Designing a nanobody against a MIP18 family-like protein

The starting design is a 126-residue nanobody that meets its target, a MIP18 family-like domain-containing protein from Chloroflexota, with all three binding loops. CDR1 lies against the target's first helix and a neighbouring strand, CDR2 reaches from that strand toward the C-terminal region, and CDR3 touches the strand's acidic side chains.

Target sequence: MTENTEDVVLEALRGVIDPEIGLNVVELGLIRDLEVENGHTKITMILTTPFCPYGPAMIEQVRRTADEASGGTTEVEIGTELWDPSMMEEGAGGDWGLF

Starting design: EVQLVESGGGLVQPGGSLRLSCAASGFSLSARTMSWVRQAPGKGLEWIGRIEIVGRTAYNPSLKSLVTISRDNSKNTLYLQMNSLRAEDTATYYCARNPPGAGVDDYEELVELSYWGQGTTVTVSS

A model of the two together, with the target as the first chain:
Amino acid sequence: MTENTEDVVLEALRGVIDPEIGLNVVELGLIRDLEVENGHTKITMILTTPFCPYGPAMIEQVRRTADEASGGTTEVEIGTELWDPSMMEEGAGGDWGLF
Amino acid sequence: EVQLVESGGGLVQPGGSLRLSCAASGFSLSARTMSWVRQAPGKGLEWIGRIEIVGRTAYNPSLKSLVTISRDNSKNTLYLQMNSLRAEDTATYYCARNPPGAGVDDYEELVELSYWGQGTTVTVSS
């Protein structure tokens, strides 16, 4: 089922770590949309800063992780939203307020 | 096939509470930002609020104290809890998907919402 594959991919993306923050891209709220259609996954993500030097590597890791989880192909698109700590999953990163 | 089916509407007395449901099929609610919208008789569409992939919610400021959006990922179902209902809350209530990659802010992007259900009607009357 498409919704099962979307859930599987989303869960797998929790293994992709933002190296500047040390939290995964899902709990950071960086994954803004995820759609699987006909074996192809389209992911929209953002970065915590617009000039993150690890951006290209994280994008590729997201693409690879989604490919492995879905067994299909993936494209990753960068969204236009500005990241904000309130986008984070409840309970993620415990001491983020210290920054 | 992507479908959204709203339910749980009905007649409720002023001051009452009601929980609406939006059952999704063909996609995972947890992989999308989702919105609730309503339309009172003879009025335009009014955005109620949204829930994002990891659970962040945002609400229309005029409704914020009256509503709560939640979801149950195991049932692929979105909820709208409404409290302290008033006659002006009489409306047809819809759930809809937000566009990929862009947040939908209050009021300005209702036309970009997709896959609208047929709605569920709430009537608040003595």

All structures and binding effects described here are computed predictions, not measurements. Residues are numbered sequentially along each chain, without an antibody numbering scheme. Each step edits the binder and is compared with the working design, the best one so far.

1. After S30R and R97Y, how well does this binder bind? Result: Probably far better than before. Binder S30 hydrogen-bonds to target D7, whereas the longer R30 lies along helix residues D7, L10 and E11 and forms a salt bridge with E11, despite the target's positive R14 nearby. Binder Y97 trades arginine's salt bridge with target E35 for hydrogen bonds to D33 and E35, and rests against D33. Either broader fit could explain the gain, and both edits carry forward.

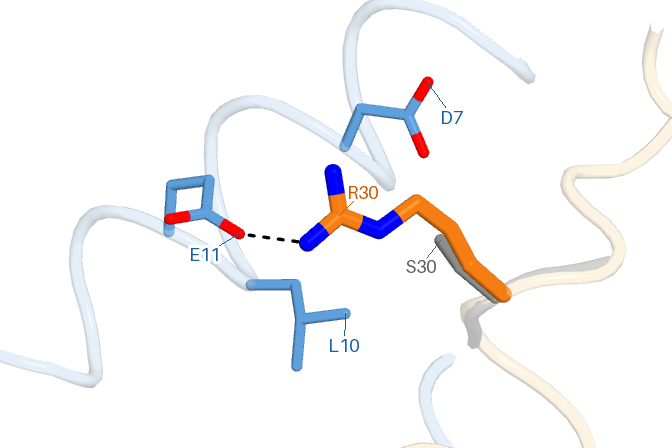
S30R beside target D7, L10 and E11, with the old side chain gray, the new one orange and target residues blue. In every panel, a dashed line is a polar contact in that particular model; a bond that most other predictions lack is treated as absent in the text.

2. After S28T and I53L, does the binder hold the target more or less avidly? Result: Much less avidly, the prediction suggests. Binder T28 keeps the backbone hydrogen bond to target E6 and leans on that residue, but loses serine's contact with E3 and hydrogen bond to D7. Binder L53 keeps target I31, R32 and D33 but leaves L10. Threonine's extra methyl may fit poorly against the helix. Neither edit is kept.

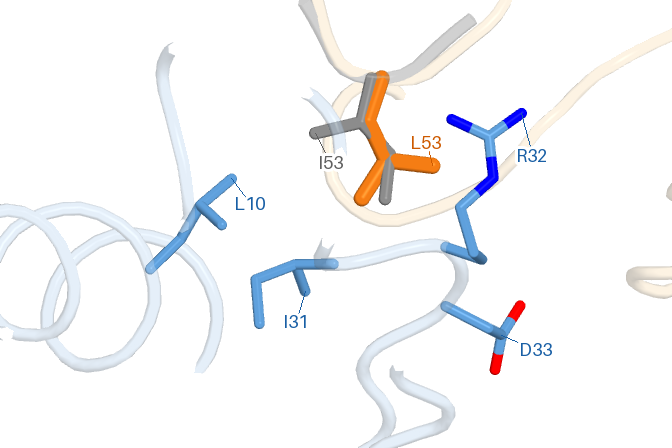
I53L with target L10, I31, R32 and D33.

3. Is a variant with I53L and V104G expected to keep, gain or lose binding? Result: It is likely to gain binding. Binder L53 touches target I31 and R32, giving up isoleucine's contacts with L10 and D33, while binder R30 adds a salt bridge to target D7. Binder position 104 has no lasting contact before or after. The contacts do not clearly explain the gain, though it points to S28T as the likelier problem in step 2. I53L and V104G join the working design.

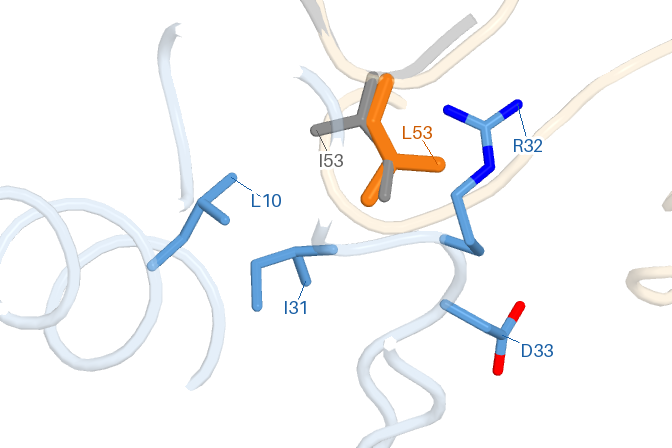
I53L among target L10, I31, R32 and D33.

4. What would you expect A31F and V54L to do to binding strength? Result: Probably weaken it greatly. Binder A31 sits against target E6 and L34, with a backbone-to-backbone hydrogen bond to L34, and binder V54 touches target V26 and E89. The variant cannot be placed reliably, so its contacts are unknown, but larger side chains may crowd these sites. Both edits are dropped.

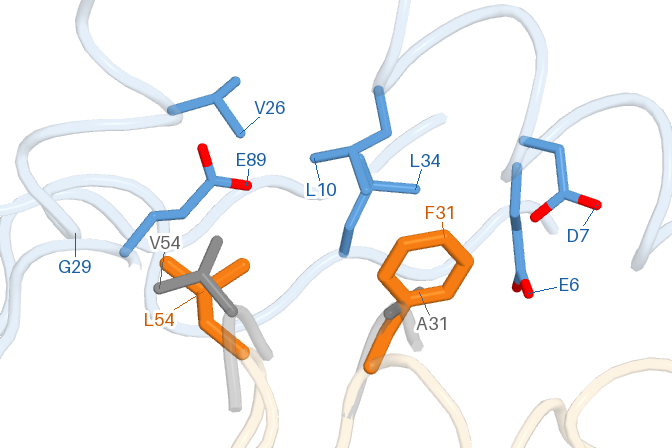
A31F and V54L with target residues including E6, V26, L34 and E89.

5. Does a variant with E52D and P100M gain or lose affinity? Result: It is predicted to lose a great deal. The shorter binder D52 retains the salt bridge to target R32, but M100 only grazes target T44, where proline rests on both D33 and T44. Binder V54 shifts from target V26 to M87, binder R56 pairs with target D84, and binder Y97 stops packing against target D33. Looser strand contact may contribute. The working design stands.

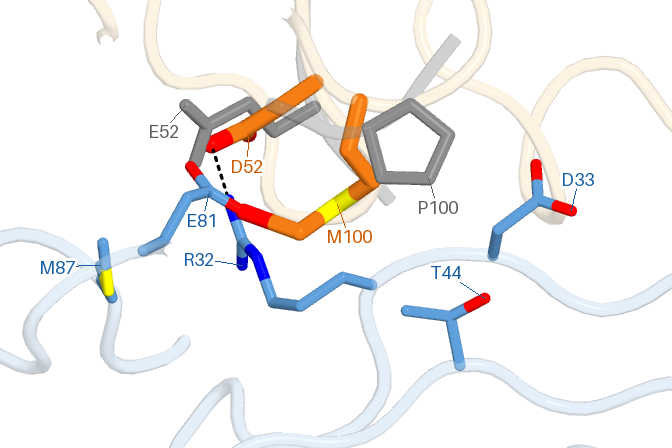
P100M and E52D with target R32, D33, T44, E81 and M87.

6. How do R56K and E112A change affinity? Result: They probably lower it sharply. Binder R56 hydrogen-bonds to target S86 and lies against S86 and M87; lysine exchanges all this for a salt bridge to target E90. Binder position 112 makes no stable contact either way, which suggests that the loss comes from position 56, where charge alone may not replace arginine's broad, flat tip. Neither edit stays.

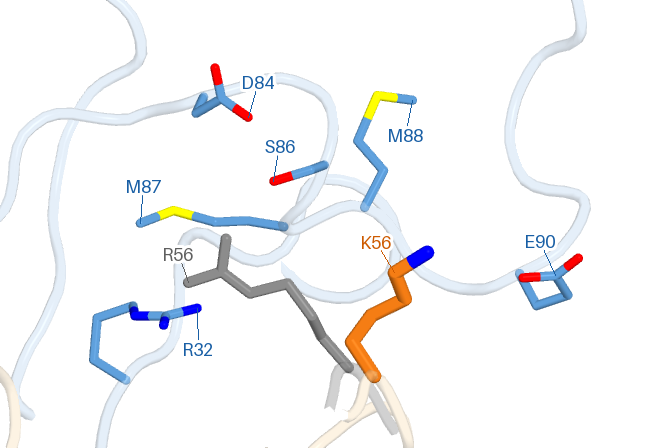
R56K with target R32, D84, S86, M87, M88 and E90.

7. With R56K and P100M together, how well does the binder bind? Result: Probably far less well. The edits replace the arginine that meets target S86 and M87 and the proline that meets target D33 and T44. No dependable complex emerges to show new contacts, and both edits are discarded.

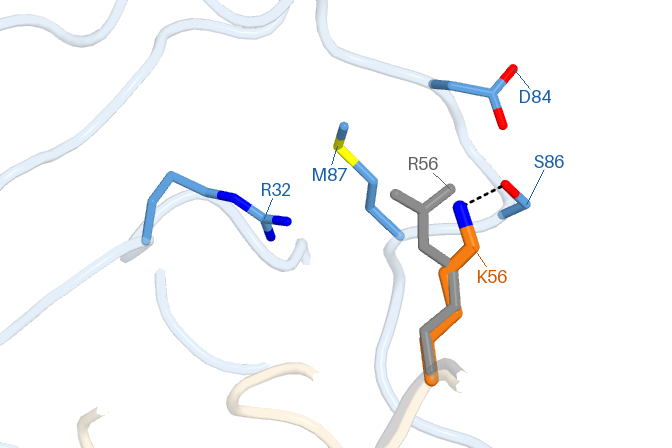
R56K near target R32, D84, S86 and M87.

8. After T33P and E52D, is binding more or less avid? Result: Less avid, as modelled. Binder T33 only brushes target R32, while P33 settles against target D33. Binder D52 keeps its salt bridge to target R32 and also packs against it. However, binder P100 loses target T44, and binder V54 and R56 rearrange as in step 5, perhaps because the shorter acid tugs on CDR2. The working design is unchanged.

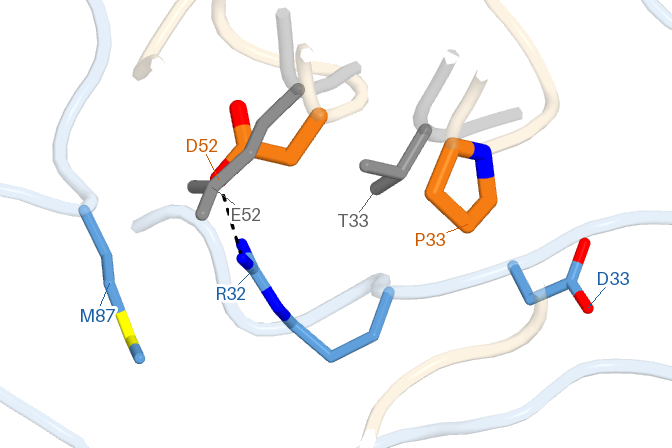
E52D and T33P with target R32, D33 and M87.

9. Should a variant with F27L and R32L keep, gain or lose binding? Result: It is expected to lose heavily. Binder F27 hardly reaches target E3 and E6, but binder R32 forms a salt bridge with target E6, hydrogen-bonds to the L34 backbone and touches E35. A leucine side chain cannot make such polar bonds, a plausible cause, although the variant's placement is uncertain. Both edits are set aside.

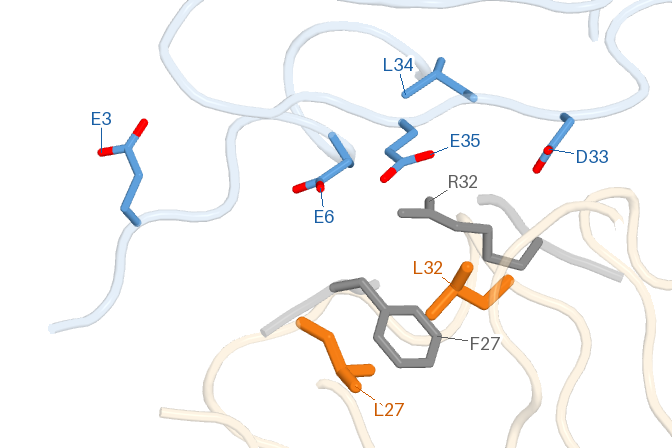
R32L and F27L with target E3, E6, D33, L34 and E35.

10. What, if anything, should R30S and Y97R do to binding strength? Result: They are predicted to weaken it greatly. Binder S30 merely skims target D7 and L10, without arginine's salt bridges to D7 and E11. Binder R97 regains its salt bridge with target E35 but lacks tyrosine's hold on D33. Binder V54 and P100 also lose target V26 and T44, respectively. Undoing step 1 supports the pair's value without separating their roles, so R30 and Y97 remain.

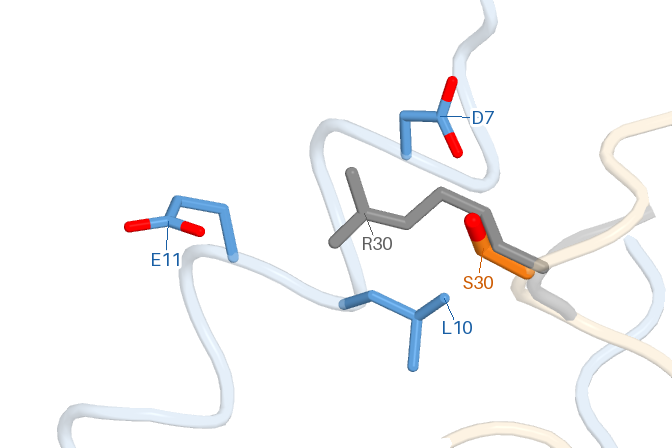
R30S beside target D7, L10 and E11.

11. Compared with the working design, does a variant with E52D and L53I gain or lose affinity? Result: Its computed affinity falls steeply. Binder I53 recovers target L10 and D33, and binder D52 still pairs with target R32. Yet binder R30 loses its salt bridge to target D7 and its packing against E11. Binder V54 again moves from target V26 to M87 as binder R56 pairs with target D84, a shift that seems to follow E52D. Neither edit carries forward.

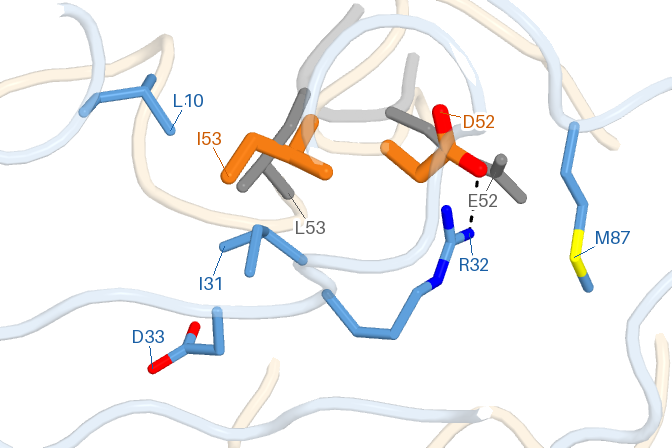
L53I and E52D with target L10, I31, R32, D33 and M87.

12. How does affinity respond to E52D and R56G? Result: It probably drops a long way. One edit shortens the acid that pairs with target R32, and the other removes the side chain lying against target S86 and M87. Glycine may also loosen CDR2, but there is no trustworthy model of the complex to inspect. Both edits are dropped.

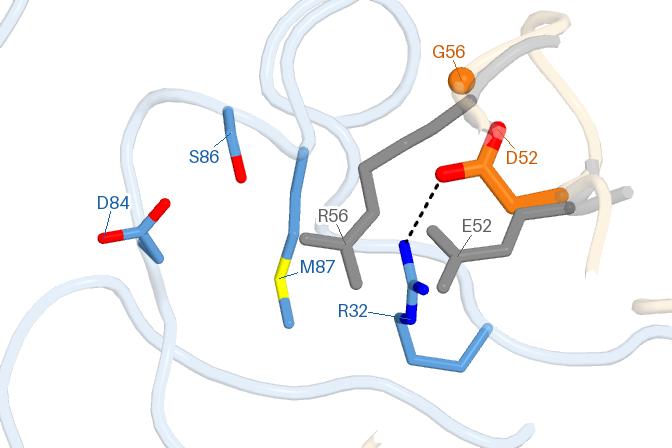
R56G and E52D with target R32, D84, S86 and M87.

13. After G26A and V54L, how well does the nanobody bind? Result: Probably much less well than before. Binder G26 lies at the fringe, by target T2 and E3, while binder V54 rests on target V26 and E89. As in step 4, a variant containing V54L finds no convincing position. Leucine may be too large here, though it is not tested alone. The working design stays.

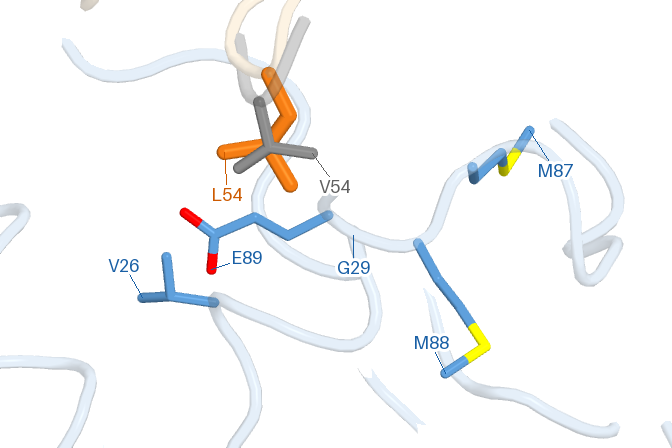
V54L with target V26, G29, M87, M88 and E89.

14. Do R56N and Y97N make binding more or less avid? Result: Far less avid, by prediction. Binder N56 hydrogen-bonds to the target's S86 backbone and touches M87, but lacks arginine's packing against S86. Binder N97 loses tyrosine's bonds to target D33 and E35, probably for lack of reach. Binder R30 also releases target D7, and a new backbone hydrogen bond from binder G101 to target E81 apparently cannot compensate. Neither edit is kept.

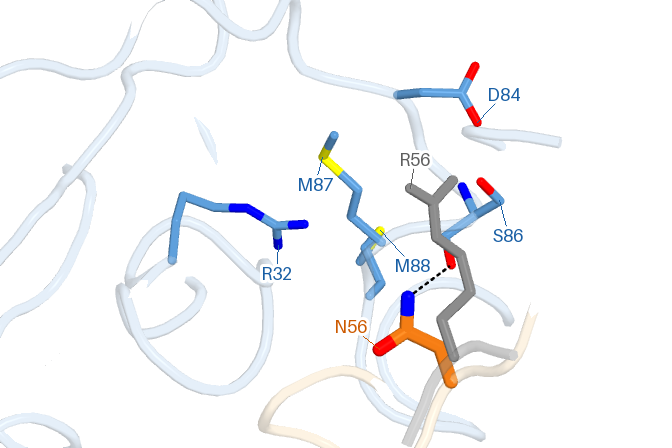
R56N with target R32, D84, S86, M87 and M88.

15. Does the binder gain or lose affinity with L53K and P100Y? Result: A large loss is predicted. Lysine brings a positive charge to where binder L53 touches target I31 and the positive R32. Tyrosine puts a large ring where the compact binder P100 meets target D33 and T44. Repulsion and crowding are both plausible, but the variant's binding arrangement is unresolved. Both edits are discarded.

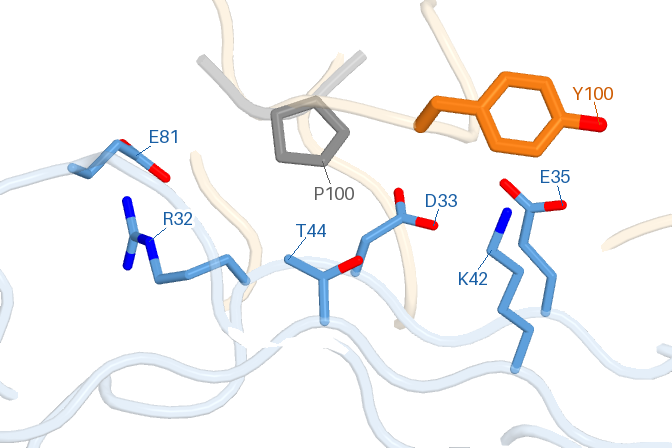
P100Y, overlaid on the earlier design's position, with target R32, D33, E35, K42, T44 and E81.

16. How do G26N and R56H change affinity? Result: They probably reduce it greatly. Asparagine adds a side chain near target T2 and E3. Histidine, shorter than arginine and mostly neutral, may fail to reproduce its hold on target S86 and M87. The modelled complex is too uncertain to confirm this, and the working design stands.

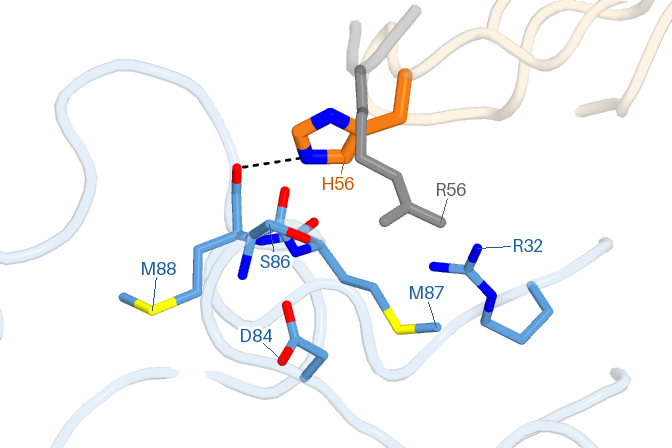
R56H with target R32, D84, S86 and M87.

17. Is a variant with F27S and R32H likely to keep, gain or lose binding? Result: It is expected to lose binding. Binder S27 hydrogen-bonds to target E6, which phenylalanine only grazes. Binder H32 preserves the contacts with target L34 and E35, but replaces the E6 salt bridge with hydrogen bonds to E6 and D33. Binder Y97 loses target D33, and binder R30 no longer packs against target D7. These losses seem to outweigh the new bonds, and neither edit stays.

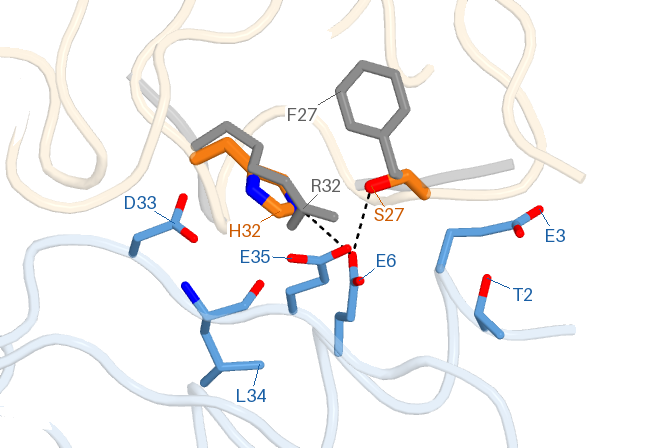
R32H and F27S with target T2, E3, E6, D33, L34 and E35.

The best design overall comes from step 3. It carries S30R, I53L, R97Y and V104G, has a confidently modelled interface, and is predicted to bind far better than the start.

Final design: EVQLVESGGGLVQPGGSLRLSCAASGFSLRARTMSWVRQAPGKGLEWIGRIELVGRTAYNPSLKSLVTISRDNSKNTLYLQMNSLRAEDTATYYCAYNPPGAGGDDYEELVELSYWGQGTTVTVSS

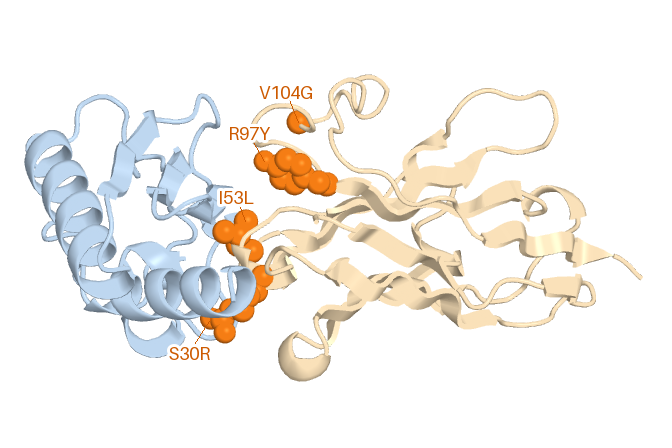
The whole final complex, with the target pale blue, the binder pale orange and side chains that differ from the start as orange spheres.

What does this target want from a binder? Along its acidic helix and neighbouring strand, the predictions favor a CDR1 with serine at 28, a small residue at 31, and arginines at 30 and 32 that reach target E6, D7 and E11. In CDR3, they favor tyrosine at 97 to hydrogen-bond with target D33 and E35, and compact proline at 100 against target D33 and T44. In CDR2, they favor glutamate at 52 for target R32, a nonpolar residue such as leucine at 53 for target I31, valine at 54 for target V26 and E89, and arginine at 56 for target S86 and M87.

The predictions argue against extra bulk at binder positions 31, 54 and 100, a shorter acid at 52, a positive charge at 53, and replacing the arginines at 30, 32 or 56. Because every step pairs two edits, each single-position preference remains an inference.